# Substitutions in a minibinder against a CAP domain protein

The target is a CAP domain-containing protein from Rhodoferax sp. AJA081-3.

Target sequence: MTLINQARASSQTCGGVIYPAVAAVAWNSQLFDAAAGHSADMATQNYFSHTSLDGRTAGQRITAAGYSWTAYGENIAAGQSSTTSVMAGWMASAGHCSNIMNSNFTGVAVACVSNSSSAYNRYWTMNLGRQ

Starting binder: QRLKELIRDILYYLANAFGYPLGEYMRRYLDFLAEEIYGNPEIFRGFLEMVEKRTKEAFEEFFEKFFRIE

Predicted starting complex, target first:
Amino acid sequence: MTLINQARASSQTCGGVIYPAVAAVAWNSQLFDAAAGHSADMATQNYFSHTSLDGRTAGQRITAAGYSWTAYGENIAAGQSSTTSVMAGWMASAGHCSNIMNSNFTGVAVACVSNSSSAYNRYWTMNLGRQ
Amino acid sequence: QRLKELIRDILYYLANAFGYPLGEYMRRYLDFLAEEIYGNPEIFRGFLEMVEKRTKEAFEEFFEKFFRIE
Repeated sequence: MTLINQARASSQTCGGVIYPAVAAVAWNSQLFDAAAGHSADMATQNYFSHTSLDGRTAGQRITAAGYSWTAYGENIAAGQSSTTSVMAGWMASAGHCSNIMNSNFTGVAVACVSNSSSAYNRYWTMNLGRQ
Repeated sequence: QRLKELIRDILYYLANAFGYPLGEYMRRYLDFLAEEIYGNPEIFRGFLEMVEKRTKEAFEEFFEKFFRIE
């Protein structure tokens, strides 16, 4: 949580595009329920995709968690062992950096689920939203 | 310590050579990945295989196999 708002508090360059500092986002438990559920599914069923095996999108997962969004974003990652590592990786990627710096979002959550039997062990999901 | 620094320097060199900008976040990310490569024999073996090929495709395949982002 702190790392996300630290990034948003400064101007950032995402893939050569300059984003001004933006307002802080608030942690949301419904976004967390969606993020944790997706990470758990990826970890237990051994896949890595924005689309769930049941065909649901991130927006559908967020809606199912009770969050009535007007906008949403999702960043996923697999294999990184810490929040600092995954955050650095997302900020170094233009599309993921732009999600984090998007001024339309007001809420965020990040989850990680581990499964030593899966391909990547750790599966990270960041869900961002606006109600 | 010295091997970790070598891994990091190789990651910097290859990323730069293949056109990935080495901004502050990319440097931080590669620093963290060097630690993970050093500490995991399977990932380290994959890293050595990637370095032997030294192509952009092999570099990207290494990350695809061990450190996915989407």

All structures and binding outcomes here are computed predictions, not measurements.

## Trial 1

Arg68→His/Glu70→Lys ranks far worse than the starting design, our first template, and yields no reliable complex. Both positions lie in the binder's terminal strand, whose backbone pairs with target Ala78 and Ile76. Arg68 also hydrogen-bonds to target Tyr120, and both residues rest against target Phe48. Shortening one side chain and reversing the other's charge may unsettle this pairing.

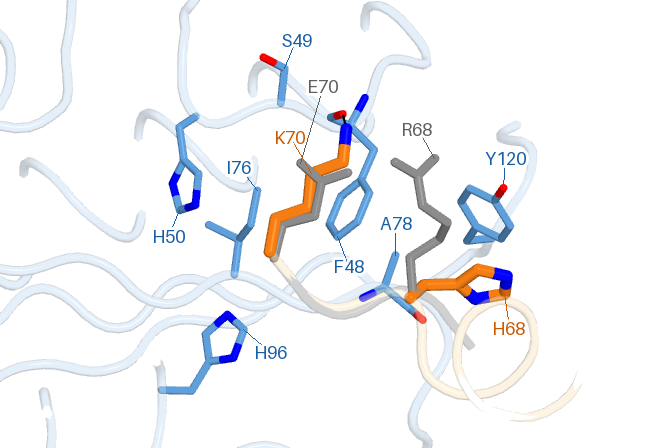
Arg68→His/Glu70→Lys near target Phe48, Ile76 and Tyr120, with old side chains gray, new ones orange and target residues blue. These views use one predicted model apiece and draw its polar contacts as dashes; the text goes by what most predictions agree on, which may be fewer bonds.

## Trial 2

Phe32→Met/Leu33→Tyr/Phe67→Leu is predicted to be very damaging, leaving the binder's placement uncertain. In the template's second helix, Phe32 covers target Thr84, Ser85 and Ala88, while Leu33 grazes Ser85. Phe67, in a binder loop, lies against target Gly79. Either lost ring, or the bulkier tyrosine, could be responsible.

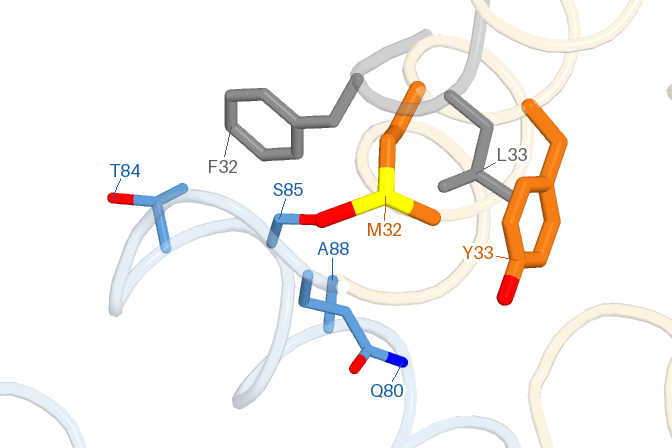
Phe32→Met/Leu33→Tyr beside target Gln80, Thr84, Ser85 and Ala88.

## Trial 3

Lys65→Leu/Phe66→Thr ranks much worse, with no dependable pose. These fourth-helix residues only brush the target around its Tyr120, so lost contacts explain little. Threonine is a poor helix former and might disturb the approach to the binder's strand.

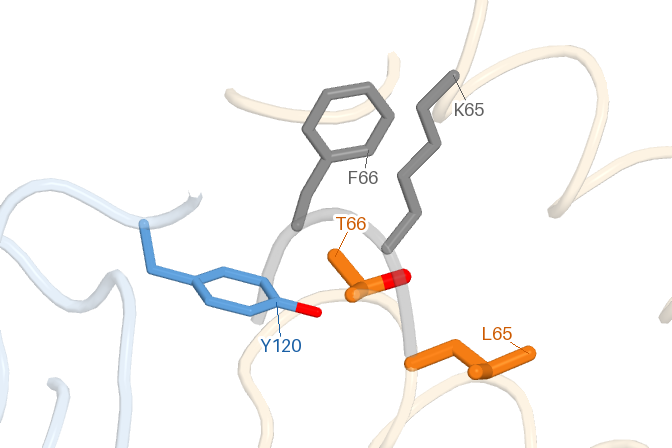
Lys65→Leu/Phe66→Thr near target Tyr120.

## Trial 4

With Phe32→Asn/Lys65→Val/Glu70→His, the design ranks far worse and cannot be placed with confidence. The template's Glu70 lies against target Phe48 and Ile76, and its backbone hydrogen-bonds to target His50 and His96. Its charge and the Phe32 ring disappear alongside the peripheral Lys65, so the cause is unresolved.

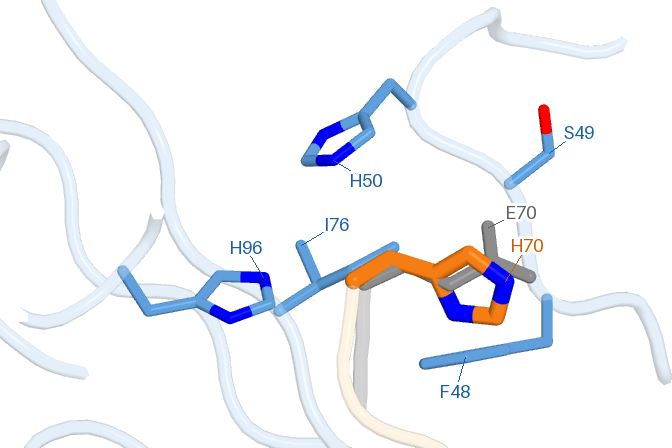
Glu70→His among target Phe48, His50, Ile76 and His96.

## Trial 5

Met26→Ile/Glu64→Asp/Lys65→His is predicted to be severely damaging, and no convincing complex forms. In the template, Met26 touches target Ala92, and the backbone of Glu64 hydrogen-bonds to target Tyr120. All three replacements favor helices less than the originals, which may shift those contacts.

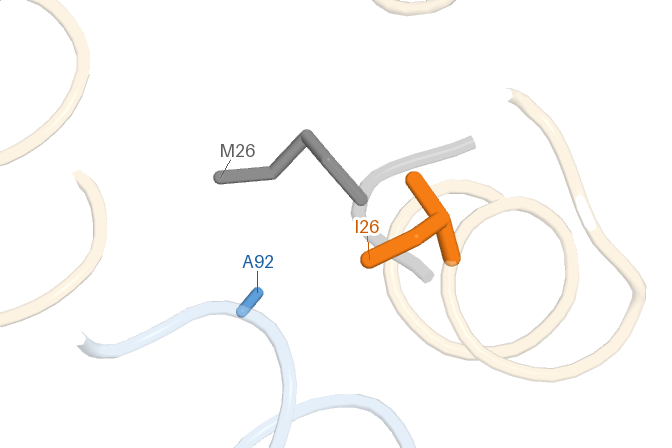
Met26→Ile beside target Ala92.

## Trial 6

Glu36→Asp/Lys65→Arg ranks better and becomes the template. The shorter Asp36, in the second helix, keeps a hydrogen bond to the backbone of target Ser81 but trades that serine's side chain for Ser85. Arg65 only skims target Ala119 and Tyr120.

Farther along the helix, binder Tyr25 gains hydrogen bonds to target Gln12 and the Thr13 backbone, while binder Met26 leaves target Ala92 and binder Tyr29 leaves target Ser85. The helix seems to settle differently, though this trial cannot divide the credit.

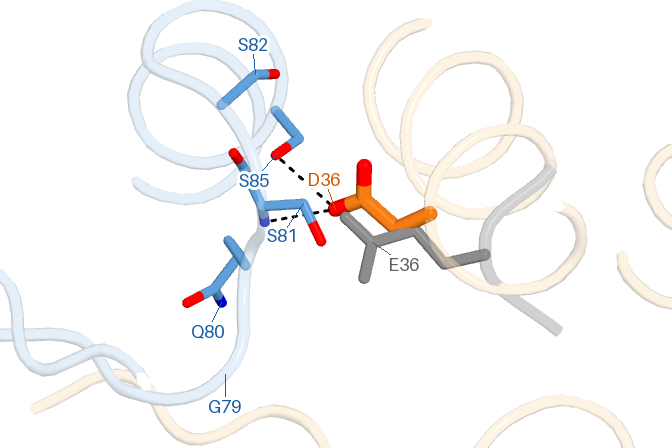
Glu36→Asp near target Gln80, Ser81 and Ser85.

## Trial 7

Phe67→Trp/Arg68→Val/Glu70→Thr ranks far worse and gives no trustworthy pose. Valine and threonine generally suit strands, but neither has the reach or charge of the residue it replaces beside target Phe48. Tryptophan may also crowd target Gly79 and Gln80, where Phe67 sits.

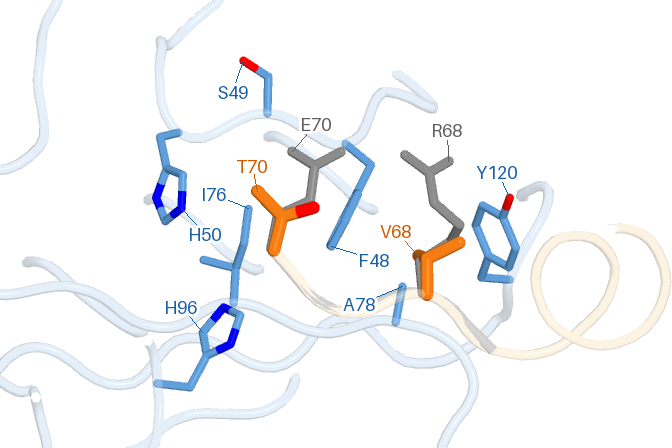
Arg68→Val/Glu70→Thr near target Phe48, Ile76, Ala78 and Tyr120.

## Trial 8

Asp36→Glu alone ranks worse. Glutamate regains the hydrogen bond to the target's Ser81 side chain and gives up Ser85. Binder Met26 and Tyr29 recover their earlier contacts, but Tyr25 loses target Thr13. Since Arg65 stays, the shorter acid is what this template prefers.

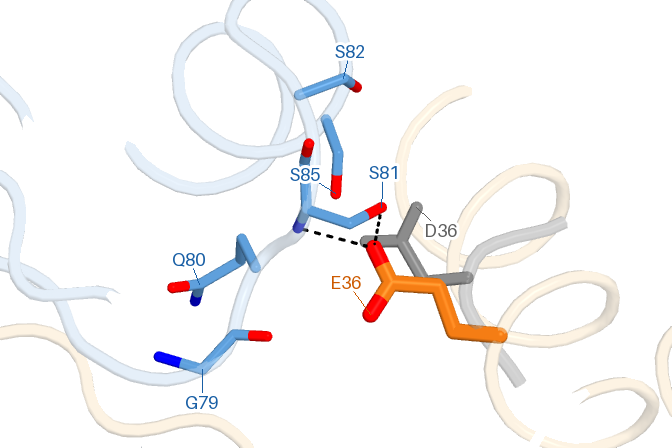
Asp36→Glu near target Ser81, Ser82 and Ser85.

## Trial 9

Tyr29→His/Asp36→Glu is predicted to be highly damaging, with no settled binding mode. The template's Tyr29 hydrogen-bonds to target Gln80 and lies over target Ala88 and Gly89, small helix residues that leave room for a ring. Glu36 alone costs less, so the shorter, more polar histidine probably adds to the damage.

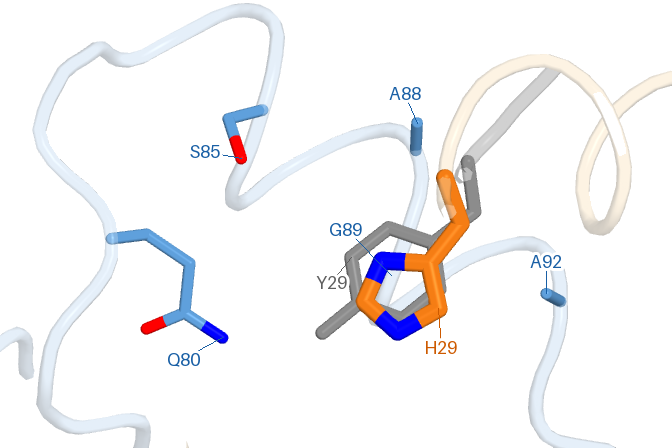
Tyr29→His facing target Gln80, Ala88 and Gly89.

## Trial 10

Phe66→Tyr ranks worse. Either ring makes only glancing contact with target Ala78, Gly79 and Tyr120. The differences appear elsewhere: binder Tyr25 loses target Gln12 and Thr13, while binder Met26, Tyr29 and Asp36 gain contacts with target Ala92, Ser85 and Ser81, respectively. The added hydroxyl may act indirectly.

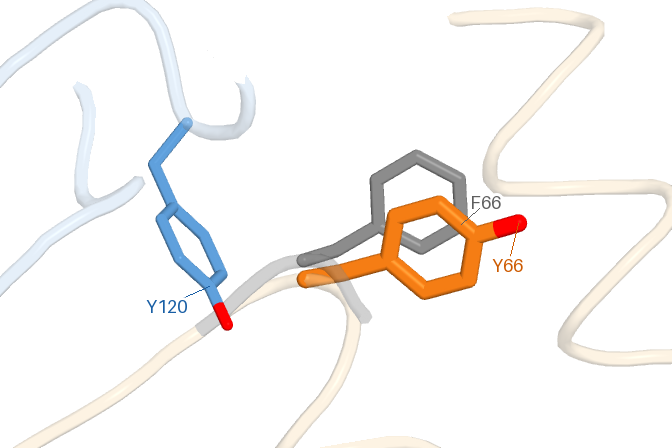
Phe66→Tyr near target Tyr120.

## Trial 11

Asp36→His/Glu70→Phe ranks much worse, and the prediction cannot reliably dock it. Both acids vanish: one from the target's Ser81 and Ser85, the other from beside its His50 and His96. Bulky rings plausibly suit these polar surroundings poorly.

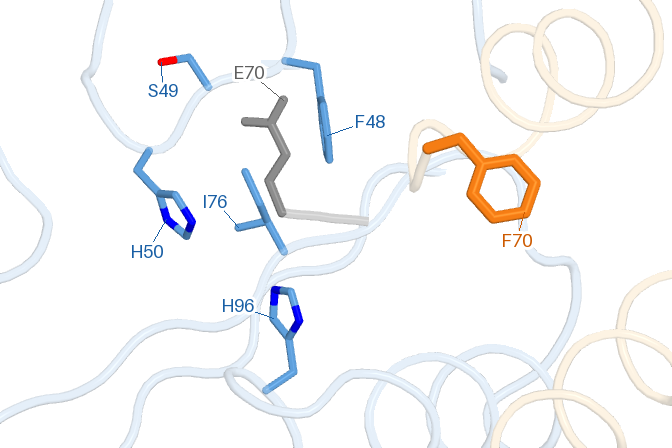
Glu70→Phe, laid onto the earlier design's pose, near target Phe48, His50 and His96.

## Trial 12

For Arg65→Gln/Arg68→His/Glu70→Gln, the predicted damage is large and the pose uncertain. Glutamine preserves the size of Glu70 without its charge, while histidine may not span target Phe48 and Tyr120 as Arg68 does. The template's strand contacts involve much backbone, yet its side chains appear to matter too.

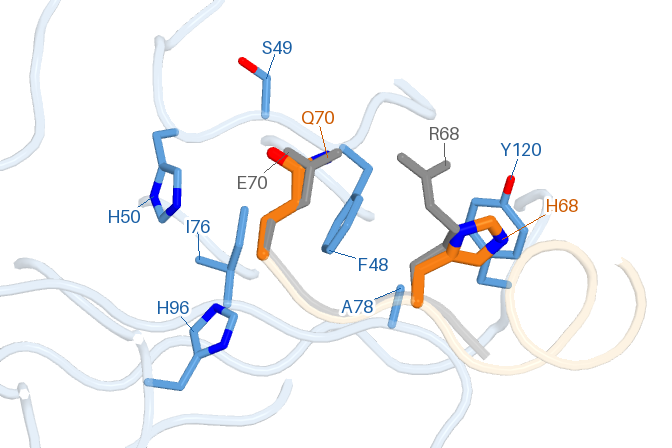
Arg68→His/Glu70→Gln near target Phe48, His50, His96 and Tyr120.

## Trial 13

Phe32→Ala/Asp36→Glu/Phe66→Tyr is predicted to be advantageous and becomes the template. Ala32 touches only Ser85 of the target. Glu36 now hydrogen-bonds to both target Ser81 and Ser85 and rests against Gln80, while Tyr66 remains peripheral. Binder Tyr25 exchanges target Gln12 and Thr13 for Ala88, and binder Met26 and Tyr29 regain target Ala92 and Ser85.

Glu36 and Tyr66 each rank worse alone, so context matters. Removing the ring at 32 may let the two helices sit closer, although Ala32 is not tested by itself.

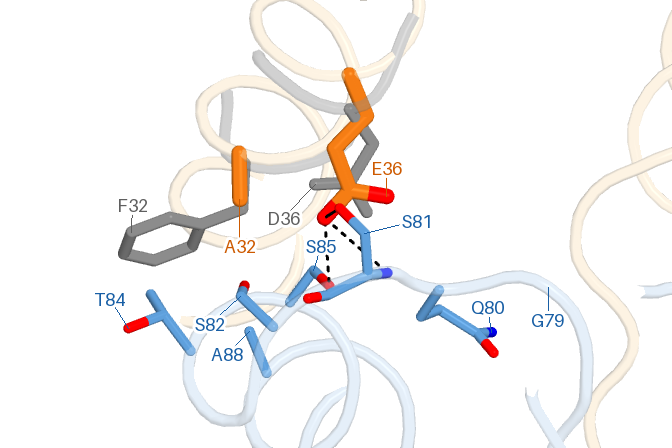
Phe32→Ala/Asp36→Glu near target Ser81, Thr84, Ser85 and Ala88.

## Trial 14

Ala32→Tyr/Ile69→Asn ranks far worse. Tyr32 covers target Thr84, Ser85 and Ala88, and binder Tyr25 loses Ala88. In the strand, Ile69 lies against target Gly89 and His96, whereas Asn69 hydrogen-bonds to target Gln80 and touches Trp90. The new contacts apparently cannot offset bulk at 32, lost hydrophobic packing at 69, or both.

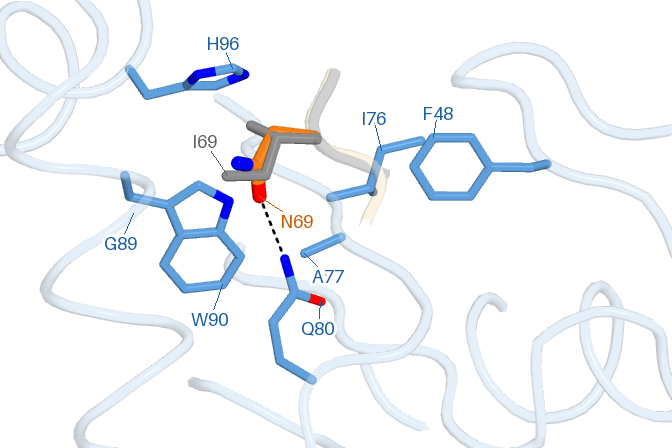
Ile69→Asn among target Gln80, Gly89, Trp90 and His96.

## Trial 15

Lys4→Ala/Tyr20→Phe/Ala32→Phe also ranks far worse. Binder positions 4 and 20 make no persistent target contact before or after. Phe32 reaches target Thr84, Ser85 and Ala88, and binder Tyr25 again loses Ala88. This repeat suggests that a ring at 32 hinders the helix's fit, though the other substitutions could contribute.

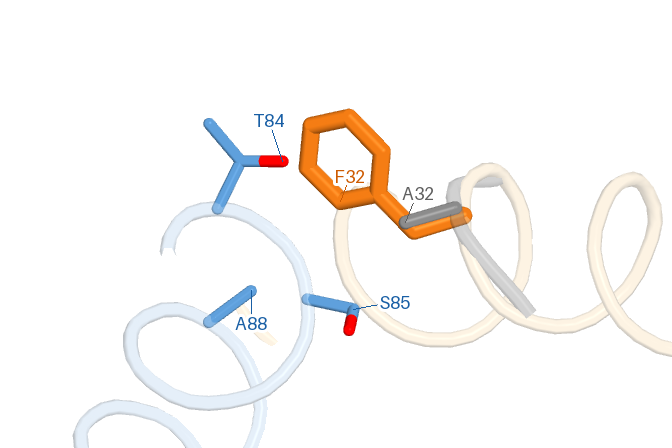
Ala32→Phe against target Thr84, Ser85 and Ala88.

## Trial 16

Tyr29→Ala/Ala32→Leu/Leu33→Met is predicted to be very damaging, producing no credible complex. Alanine cannot supply Tyr29's hydrogen bond to target Gln80 or its cover over Ser85, Ala88 and Gly89. Leu32 also adds bulk, and Met33 replaces a marginal contact, so the tyrosine's loss is a likely but unproven cause.

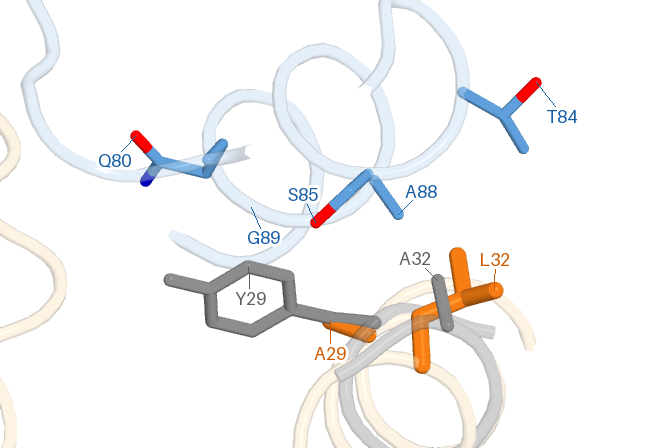
Tyr29→Ala/Ala32→Leu facing target Gln80, Ser85, Ala88 and Gly89.

## Trial 17

Lys4→Ala alone ranks better and is kept. Neither side chain steadily touches the target, so contacts do not explain the gain. Alanine may stabilize the binder's first helix. The result also points to Phe20 or Phe32 as the problem in trial 15.

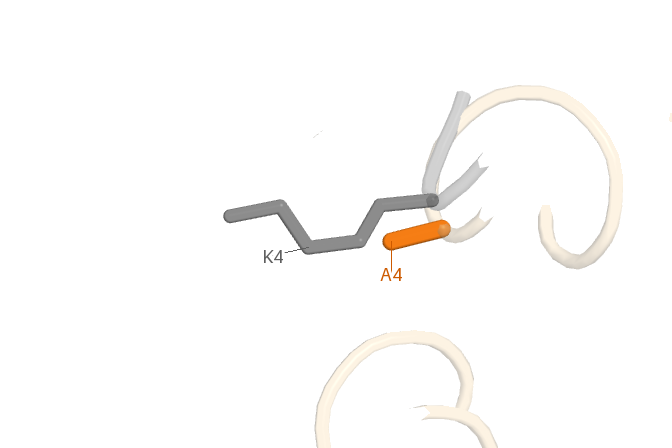
Lys4→Ala, with no target residue close enough to be drawn.

## The final design

The best design comes from trial 17 and ranks far better than the start, with a confidently predicted interface. It carries Lys4→Ala/Phe32→Ala/Lys65→Arg/Phe66→Tyr, and position 36 is back to glutamate.

Final binder: QRLAELIRDILYYLANAFGYPLGEYMRRYLDALAEEIYGNPEIFRGFLEMVEKRTKEAFEEFFERYFRIE

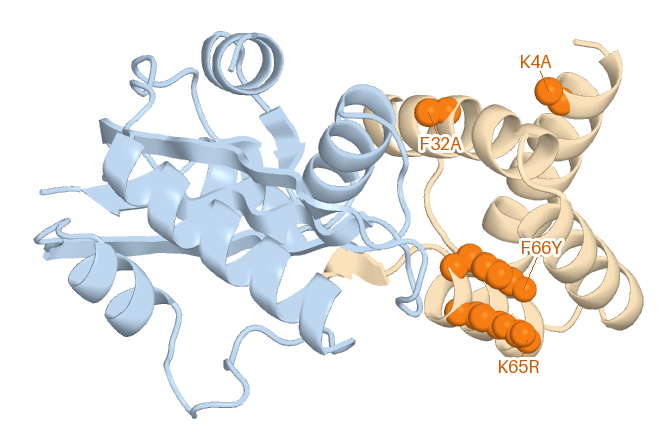
The final complex, with the target pale blue, the binder pale orange and side chains that differ from the start as orange spheres.

## What this target wants

The predictions favor a binder that grips with both a helix and a terminal strand. On the helix, Tyr25 and Met26 cover the target around its Ala92, and Tyr29 offers a ring to target Ala88 and Gly89 and a hydrogen bond to Gln80. Position 36 favors an acid facing target Ser81 and Ser85: aspartate in the Phe32 background, while glutamate serves with Ala32 and Tyr66.

At the binder's end, the predictions favor keeping Phe67 against target Gly79, the long Arg68 by Phe48 and Tyr120, hydrophobic Ile69 by Gly89 and His96, and acidic Glu70 where the backbone pairs with Ile76.

They argue against replacing Tyr29, Arg68, Ile69 or Glu70, or restoring a ring at 32 once alanine is there. Those substitutions all come in combinations, so individual blame remains an inference. Away from the interface, alanine at binder position 4 is predicted to help.